Variants of a minibinder against a DUF1810 domain-containing protein

The target is a DUF1810 domain-containing protein.

Target sequence: MAYSNNDLMRFLDAQNKLYLTAFSEIKKGKKETHWMWFIFPQIKGLGSSDNANYYAIANLEEANEFLAHPILGKHLIEISELLLTFKRKSAESIFGDLDARKLRSSMTLFSLVENADPIFQEILDAFFSGETDSLTLSIINSTINKQIEETLS

Starting minibinder: SDEDLSPEQKHEKYEEIFASHIRQYARVLIYNAKVSEQLYPYLAGLQENRGKRGFPPKDAALLDEVIAKVKKKIAELEAQ

Here is the predicted structure of the unmutated complex.
């Protein structure tokens, strides 16, 4: 049931090429190139593009593995801490409207991981007034309800 | 890895993951709620699941714990 079969290599491959670019753009206060899907990943079910599907996080177990990963987890925390230094700007001005919504979805997802770094909630508070992504919460709640149903059978 | 676990150890790992998911979801929802209306659909779902026959005592106790925390937060929001 709680078996993870996800391959985090897809994120490592992409970040080996573009993490430093993503970090540099955030350090300048403006995302200019395409890296959102693998730097701030979101739960499966939100996007329909090939990249959205390829880089989707399958479930909370994969989100936990991502955060526990010595490279991927470190990078997510580092770039999130850098982003928080720009809290006087709107997320929309840094990312554009679409990618600002992806940021909220990603921060909502990672805030749900057990023992998650408080940075994810701090970004939700600073940029989104503490408003979570309701669609991400709905997807995760549906998974929990399925686990309850399996326990009852 | 999961390959090295007995069936009993896999069951215990599943129970820990299940409990963690419920507690963390409730924590995030309770922390971010600004008005009690944001919690009523979640409370209703927990109560519906809790009323279903066949819960082991451990899982029933977990749901009771979470229901109590959600009700406490609702009461706090409504007292403001």
């Amino acid at each position: 049931m709680a078996y993870s079969n996800n391959d985090l290599m897809r994120f490592l491959d992409a970040q080996n090429k573009l993490y430093l670019t993503a970090f540099s753009e955030i350090k300048k206060g403006k995302k200019e190139t395409h890296w959102m899907w693998f730097i701030f990943p979101q739960i499966k079910g939100l996007g329909s593009s090939d990249n959205a599907n390829y880089y989707a996080i399958a479930n909370l177990e994969e989100a936990n593995e991502f955060l526990a990963h010595p490279i991927l987890g470190k990078h997510l925390i580092e770039i999130s801490e850098l982003l928080l230094t720009f809290k006087r700007k709107s997320a929309e001005s840094i990312f554009g409207d679409l990618d600002a919504r992806k940021l909220r979805s990603s921060m909502t997802l990672f805030s749900l991981v057990e023992n998650a770094d408080p940075i994810f909630q701090e970004i939700l508070d600073a940029f989104f007034s503490g408003e979570t992504d309701s669609l991400t919460l709905s997807i995760i709640n549906s998974t929990i309800n399925k686990q309850i149903e399996e326990t009852l059978s | 890895s999961d390959e090295d676990l007995s069936p009993e150890q896999k069951h215990e790992k599943y129970e820990e993951i299940f409990a963690s998911h419920i507690r963390q979801y409730a924590r995030v929802l309770i922390y971010n709620a600004k008005v009690s209306e944001q919690l009523y659909p979640y409370l209703a779902g927990l109560q519906e699941n809790r009323g279903k026959r066949g819960f082991p005592p451990k899982d029933a106790a977990l749901l009771d714990e979470v229901i109590a925390k959600v009700k406490k937060k609702i009461a706090e929001l409504e007292a403001q």

All structures and effects here come from a model that predicts and rates the interface, not from measurement.

The first variant is Lys34Tyr, in a binder loop where the lysine hydrogen bonds to the backbone of target Ser129. The predicted effect is strongly negative. The binder can no longer be placed with confidence, perhaps because a stiff aromatic ring cannot reach that backbone as a flexible lysine does.

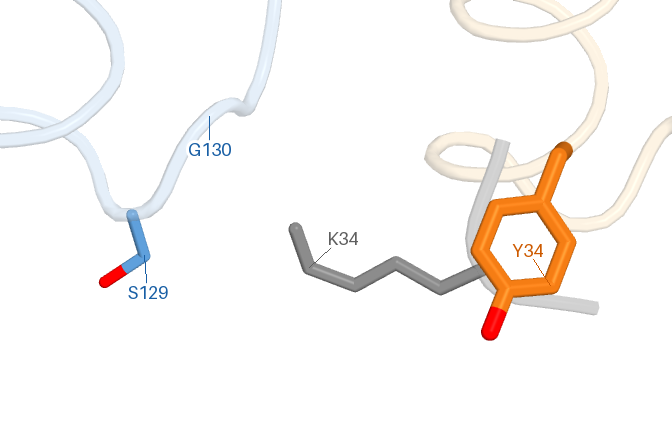
Lys34Tyr laid onto the earlier pose by target Ser129 and Gly130, with the old side chain gray, the new one orange and target residues blue. Here and below, any dashes link polar atoms that lie close in one sampled model; the discussion ignores those that don't recur across predictions.

Gln24His changes a residue on the binder's first helix that rests against target Glu114. This too has a large negative predicted effect, leaving no reliable pose. Histidine is also polar, but its ring may fit poorly where glutamine can bend.

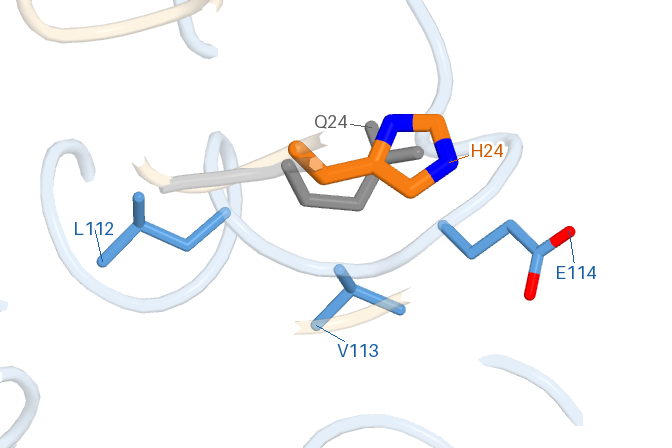
Gln24His beside target Leu112, Val113 and Glu114.

Next is Tyr25Asn. The tyrosine lies against target Leu112, Leu137, Ile140, Asn141 and Ile144, and hydrogen bonds to the Leu137 backbone. The predicted effect is sharply negative, and the binder's placement becomes uncertain. A small polar amide probably cannot cover this broad, mostly hydrophobic patch.

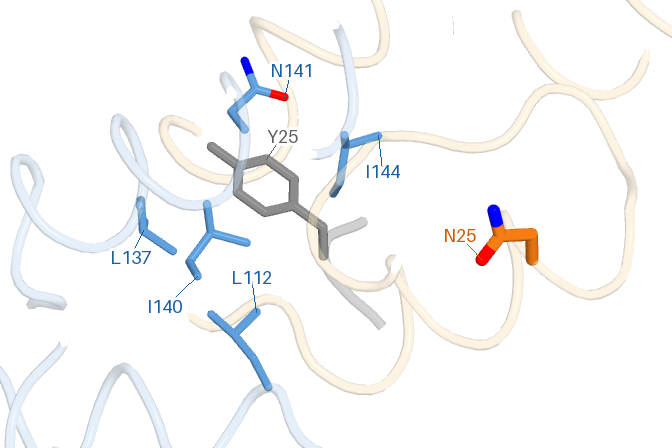
Tyr25Asn laid onto the earlier pose among target Leu112, Leu137, Ile140, Asn141 and Ile144.

Leu29Val shortens a first-helix side chain that only grazes target Leu137. The predicted effect is positive, making this the best design so far. Valine makes the same marginal contact, so the contacts do not explain the gain.

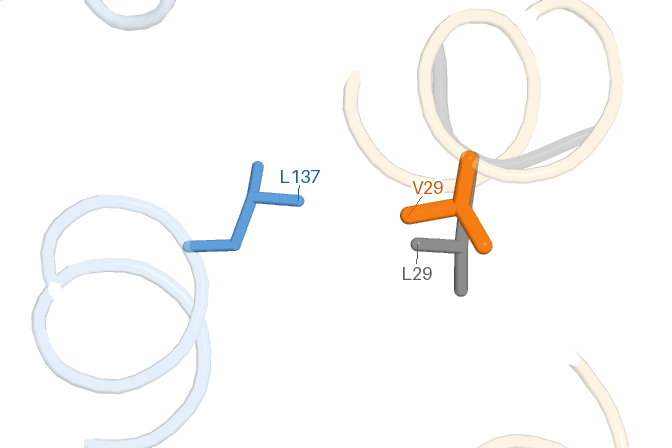
Leu29Val near target Leu137.

With Val29 in place, Asn32Asp alters a residue that hydrogen bonds to target Gln121 and sits against target Thr132. The prediction shows a large negative effect and no dependable pose. Since the shape hardly changes, the likely causes are the loss of the amide's hydrogen bond donor and a new negative charge near target Asp125.

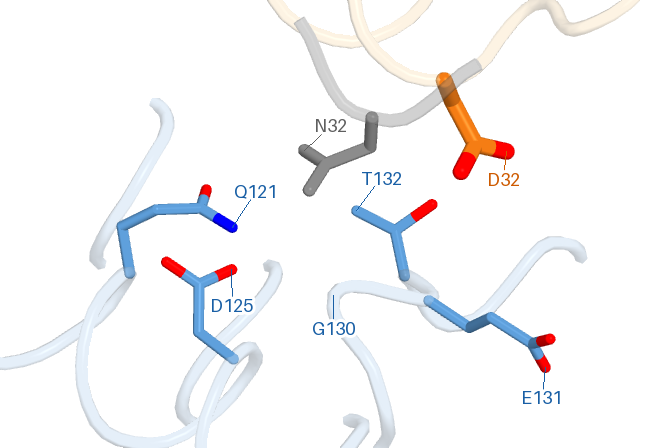
Asn32Asp with target Gln121, Asp125 and Thr132.

Ser20Tyr replaces a small first-helix residue that hydrogen bonds to target Glu114. Its predicted effect is strongly negative. Tyrosine leans on Glu114 and bonds to its backbone, while binder Ile17 loses contact with target Glu61. Accommodating the ring may nudge the helix out of position.

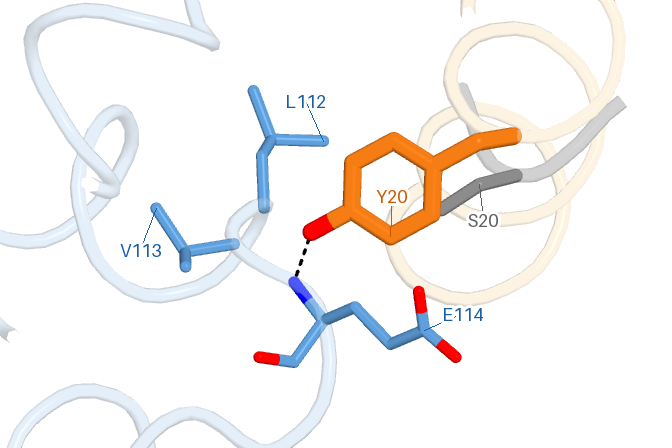
Ser20Tyr beside target Leu112, Val113 and Glu114.

Phe55Leu lies in the loop after the binder's second helix, where phenylalanine touches target Ile148 and Leu152. Here the predicted effect is large and positive, and the mutation is carried forward. Leucine keeps only the Leu152 contact, but the first helix also adjusts. Binder Ser20 settles against target Glu114, and binder Gln24 trades Glu114 for target Leu112 and a hydrogen bond to the backbone of target Ser111. Binder Ile17 and His21 lose target Glu61 and Ile144, respectively. The smaller side chain may let the whole binder sit more comfortably.

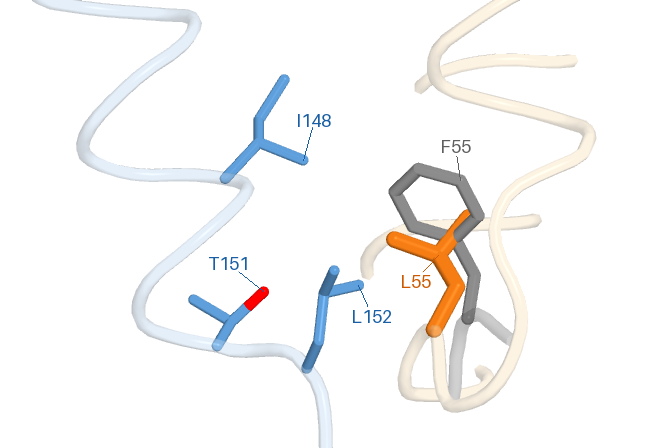
Phe55Leu with target Ile148, Thr151 and Leu152.

Val29Met returns to the position that just brushes target Leu137. The predicted effect is essentially neutral, so valine stays. Methionine scarcely reaches Leu137 either, and its tolerance suggests that valine's advantage over leucine is not simply a matter of size.

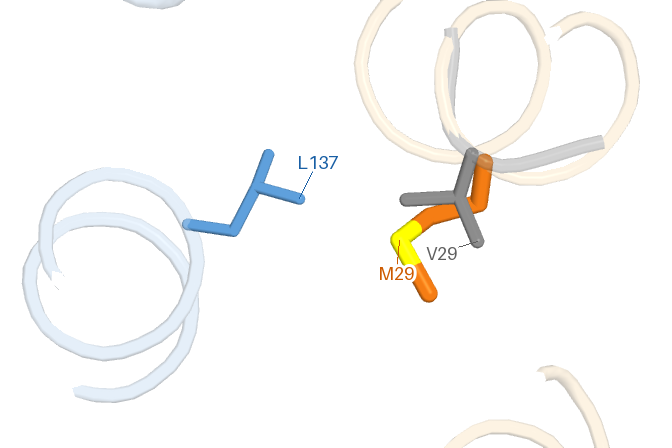
Val29Met near target Leu137.

Gly54Tyr adds a side chain to a loop residue whose backbone hydrogen bonds to target Ser153. A strongly negative effect is predicted. Those bonds disappear, and tyrosine only skims target Leu152. Binder Lys52 and Asp59 also lose their hold on target Glu149 and Thr151, respectively, although binder Gln24 picks up target Val113. Glycine probably permits a loop shape or close approach that tyrosine cannot.

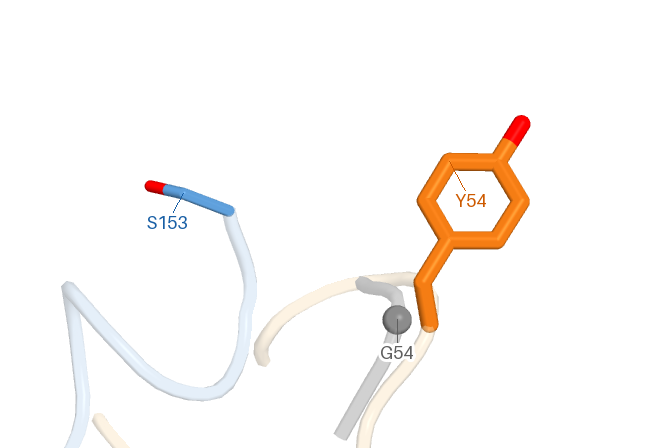
Gly54Tyr beside target Ser153.

Tyr25Phe/Gly45Asn changes both the ring on the target's hydrophobic patch and a second-helix glycine with no consistent target contact. Together they have a positive predicted effect and give the best design so far. Phenylalanine keeps the tyrosine's packing without its hydrogen bond, while Asn45 hydrogen bonds to target Asn141 and Asn145. Target Ile144 gains contact with binder His21 and loses it with binder Phe18. Either the more hydrophobic ring or the new polar contacts could be responsible.

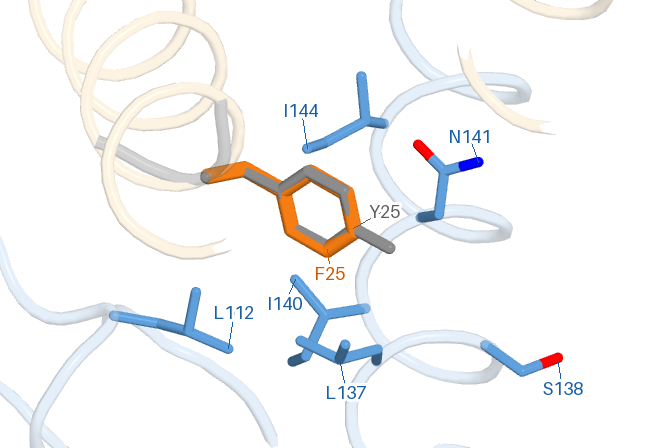
Tyr25Phe among target Leu112, Leu137, Ile140, Asn141 and Ile144.

Lys34Asp/Pro56Thr alters two loop residues, the lysine bonded to the backbone of target Ser129 and a proline resting on target Thr151. The pair's predicted effect is heavily negative. Neither replacement holds a steady contact, and binder His21 and Asp59 let go of target Ile144 and Thr151, respectively. Aspartate cannot replace lysine as a hydrogen bond donor, and removing proline may loosen its loop, but their shares cannot be separated.

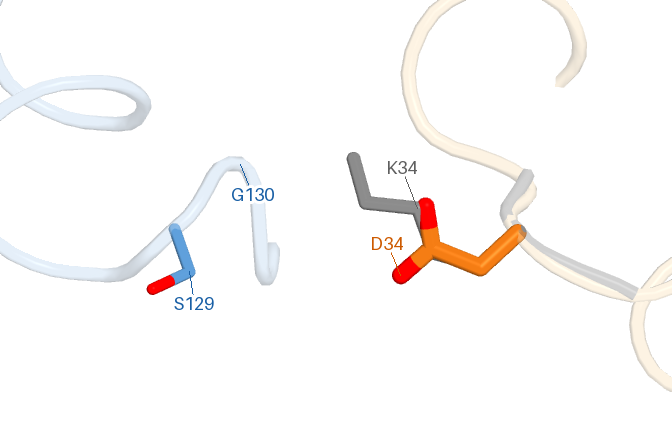
Lys34Asp by target Ser129 and Gly130.

Phe18Val trims a first-helix residue lying against target Gln147 and Ile148. The predicted effect is positive, and the mutation is kept. Valine retains only Gln147, and binder His21 gains a hydrogen bond to target Glu61, while binder Ile22 and Asn32 lose contact with target Ile144 and Gly130, respectively. Less bulk may allow the helix to shift in favor of that new bond.

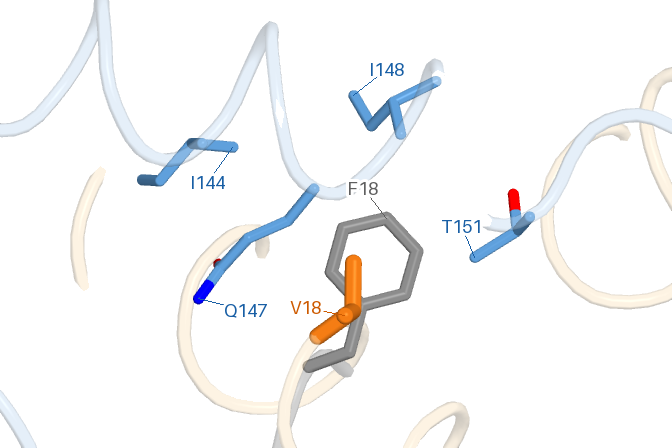
Phe18Val with target Ile144, Gln147, Ile148 and Thr151.

In Arg27Leu/Gly54Tyr, the original arginine hydrogen bonds to the backbone of target Ser111, and the glycine to target Ser153. The predicted effect is negative by a wide margin. Leucine only brushes target Leu112 and Glu114, tyrosine finds no stable partner, and binder Gln24 and Pro56 part from target Glu114 and Thr151, respectively. Gly54Tyr is already very costly alone, so this says little about Arg27Leu.

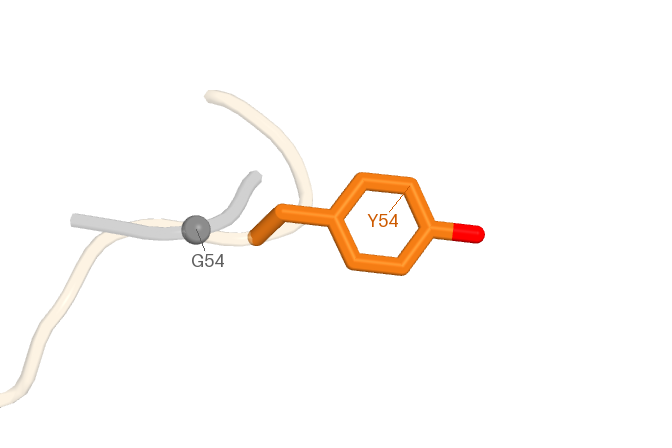
Gly54Tyr with the old binder laid onto the new pose and no target residue near enough to draw.

Asn32Val puts a hydrophobic side chain in place of the amide that bonds to target Gln121 and touches target Thr132. The model predicts a strongly negative effect and cannot settle on a pose. Valine is uncharged, so its failure alongside aspartate suggests that the amide itself matters.

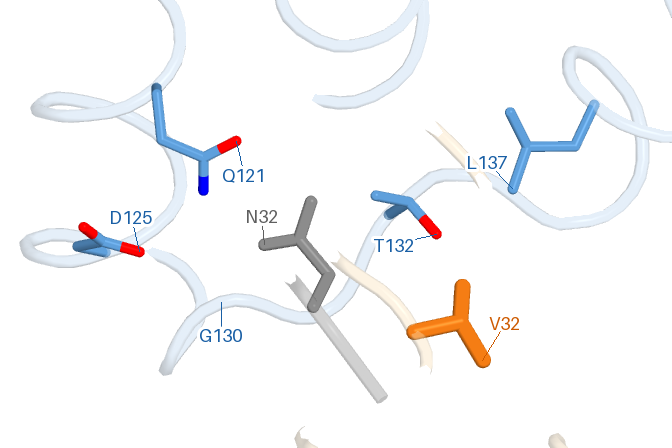
Asn32Val laid onto the earlier pose near target Gln121, Asp125 and Thr132.

Gln24Met/Phe25Ile changes two neighbors, one against target Glu114 and the other on the hydrophobic patch around target Leu137. Their predicted effect is large and negative, with no trustworthy pose. Methionine lacks glutamine's polar tip, and isoleucine may cover the patch less well than a ring. Either could account for the result.

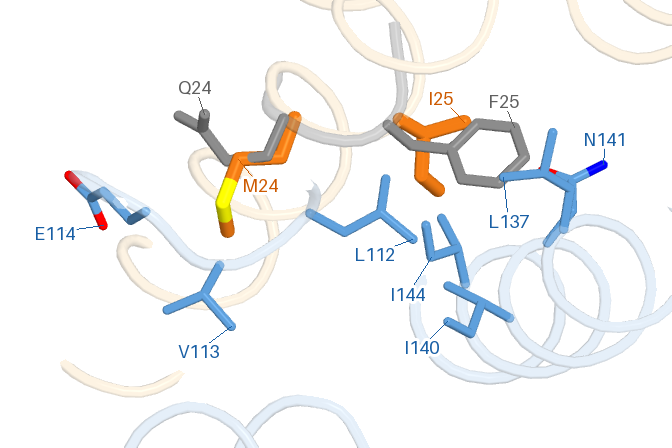
Gln24Met/Phe25Ile laid onto the earlier pose by target Leu112, Glu114, Leu137, Ile140 and Ile144.

Phe25Tyr/Lys52Ala restores the hydroxyl to the ring on that patch and shortens a loop lysine that touches target Glu149 and Leu152, forming a salt bridge with the glutamate. The predicted effect is negative. Tyrosine regains its bond to the backbone of target Leu137, while alanine keeps only Leu152. Binder Val18 and Gln24 pick up target Ile148 and Leu112, respectively, but binder Arg27 loses its bond to target Ser111. The missing salt bridge is a plausible cause, though neither mutation is tested alone.

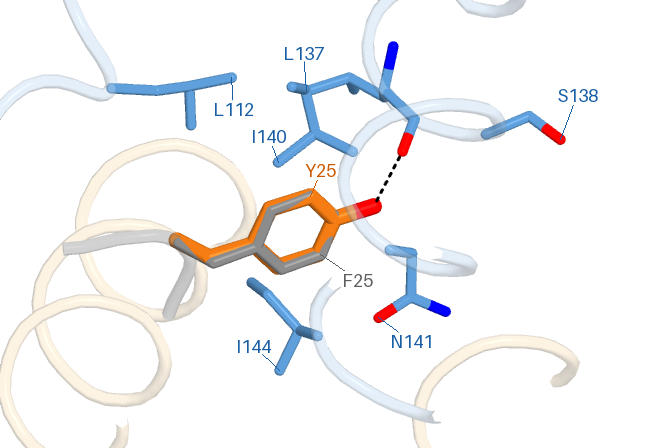
Phe25Tyr among target Leu112, Leu137, Ile140, Asn141 and Ile144.

The best design overall carries Phe18Val/Tyr25Phe/Leu29Val/Gly45Asn/Phe55Leu. Relative to the start, the predicted effect is strongly positive, and the interface is modelled with confidence.

Final sequence: SDEDLSPEQKHEKYEEIVASHIRQFARVVIYNAKVSEQLYPYLANLQENRGKRGLPPKDAALLDEVIAKVKKKIAELEAQ

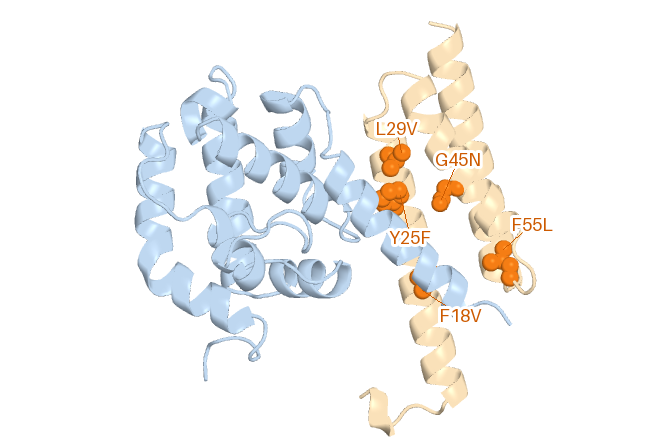
The final complex, with the target pale blue, the binder pale orange and side chains that differ from the start as orange spheres.

The predictions favor a binder whose first helix sets an aromatic ring at position 25 on the patch formed by target Leu112, Leu137, Ile140 and Ile144. Phenylalanine and tyrosine both serve, whereas asparagine does not. Around the ring they favor particular polar residues: a small Ser20 and a flexible Gln24 at target Glu114, the Asn32 amide at target Gln121, and Lys34 by the target loop at Ser129 and Gly130.

Toward the target's C-terminal end, the favored design keeps Gly54 for backbone bonds to target Ser153, with modest aliphatic side chains at binder positions 18 and 55. It also pairs Asn45 with target Asn145 and Lys52 with target Glu149, though their individual worth is less certain. Binder position 29 accepts valine or methionine. The predictions argue against tyrosine at binder positions 20, 34 and 54, phenylalanine at 18 and 55, histidine at 24, and giving up the amide at 32.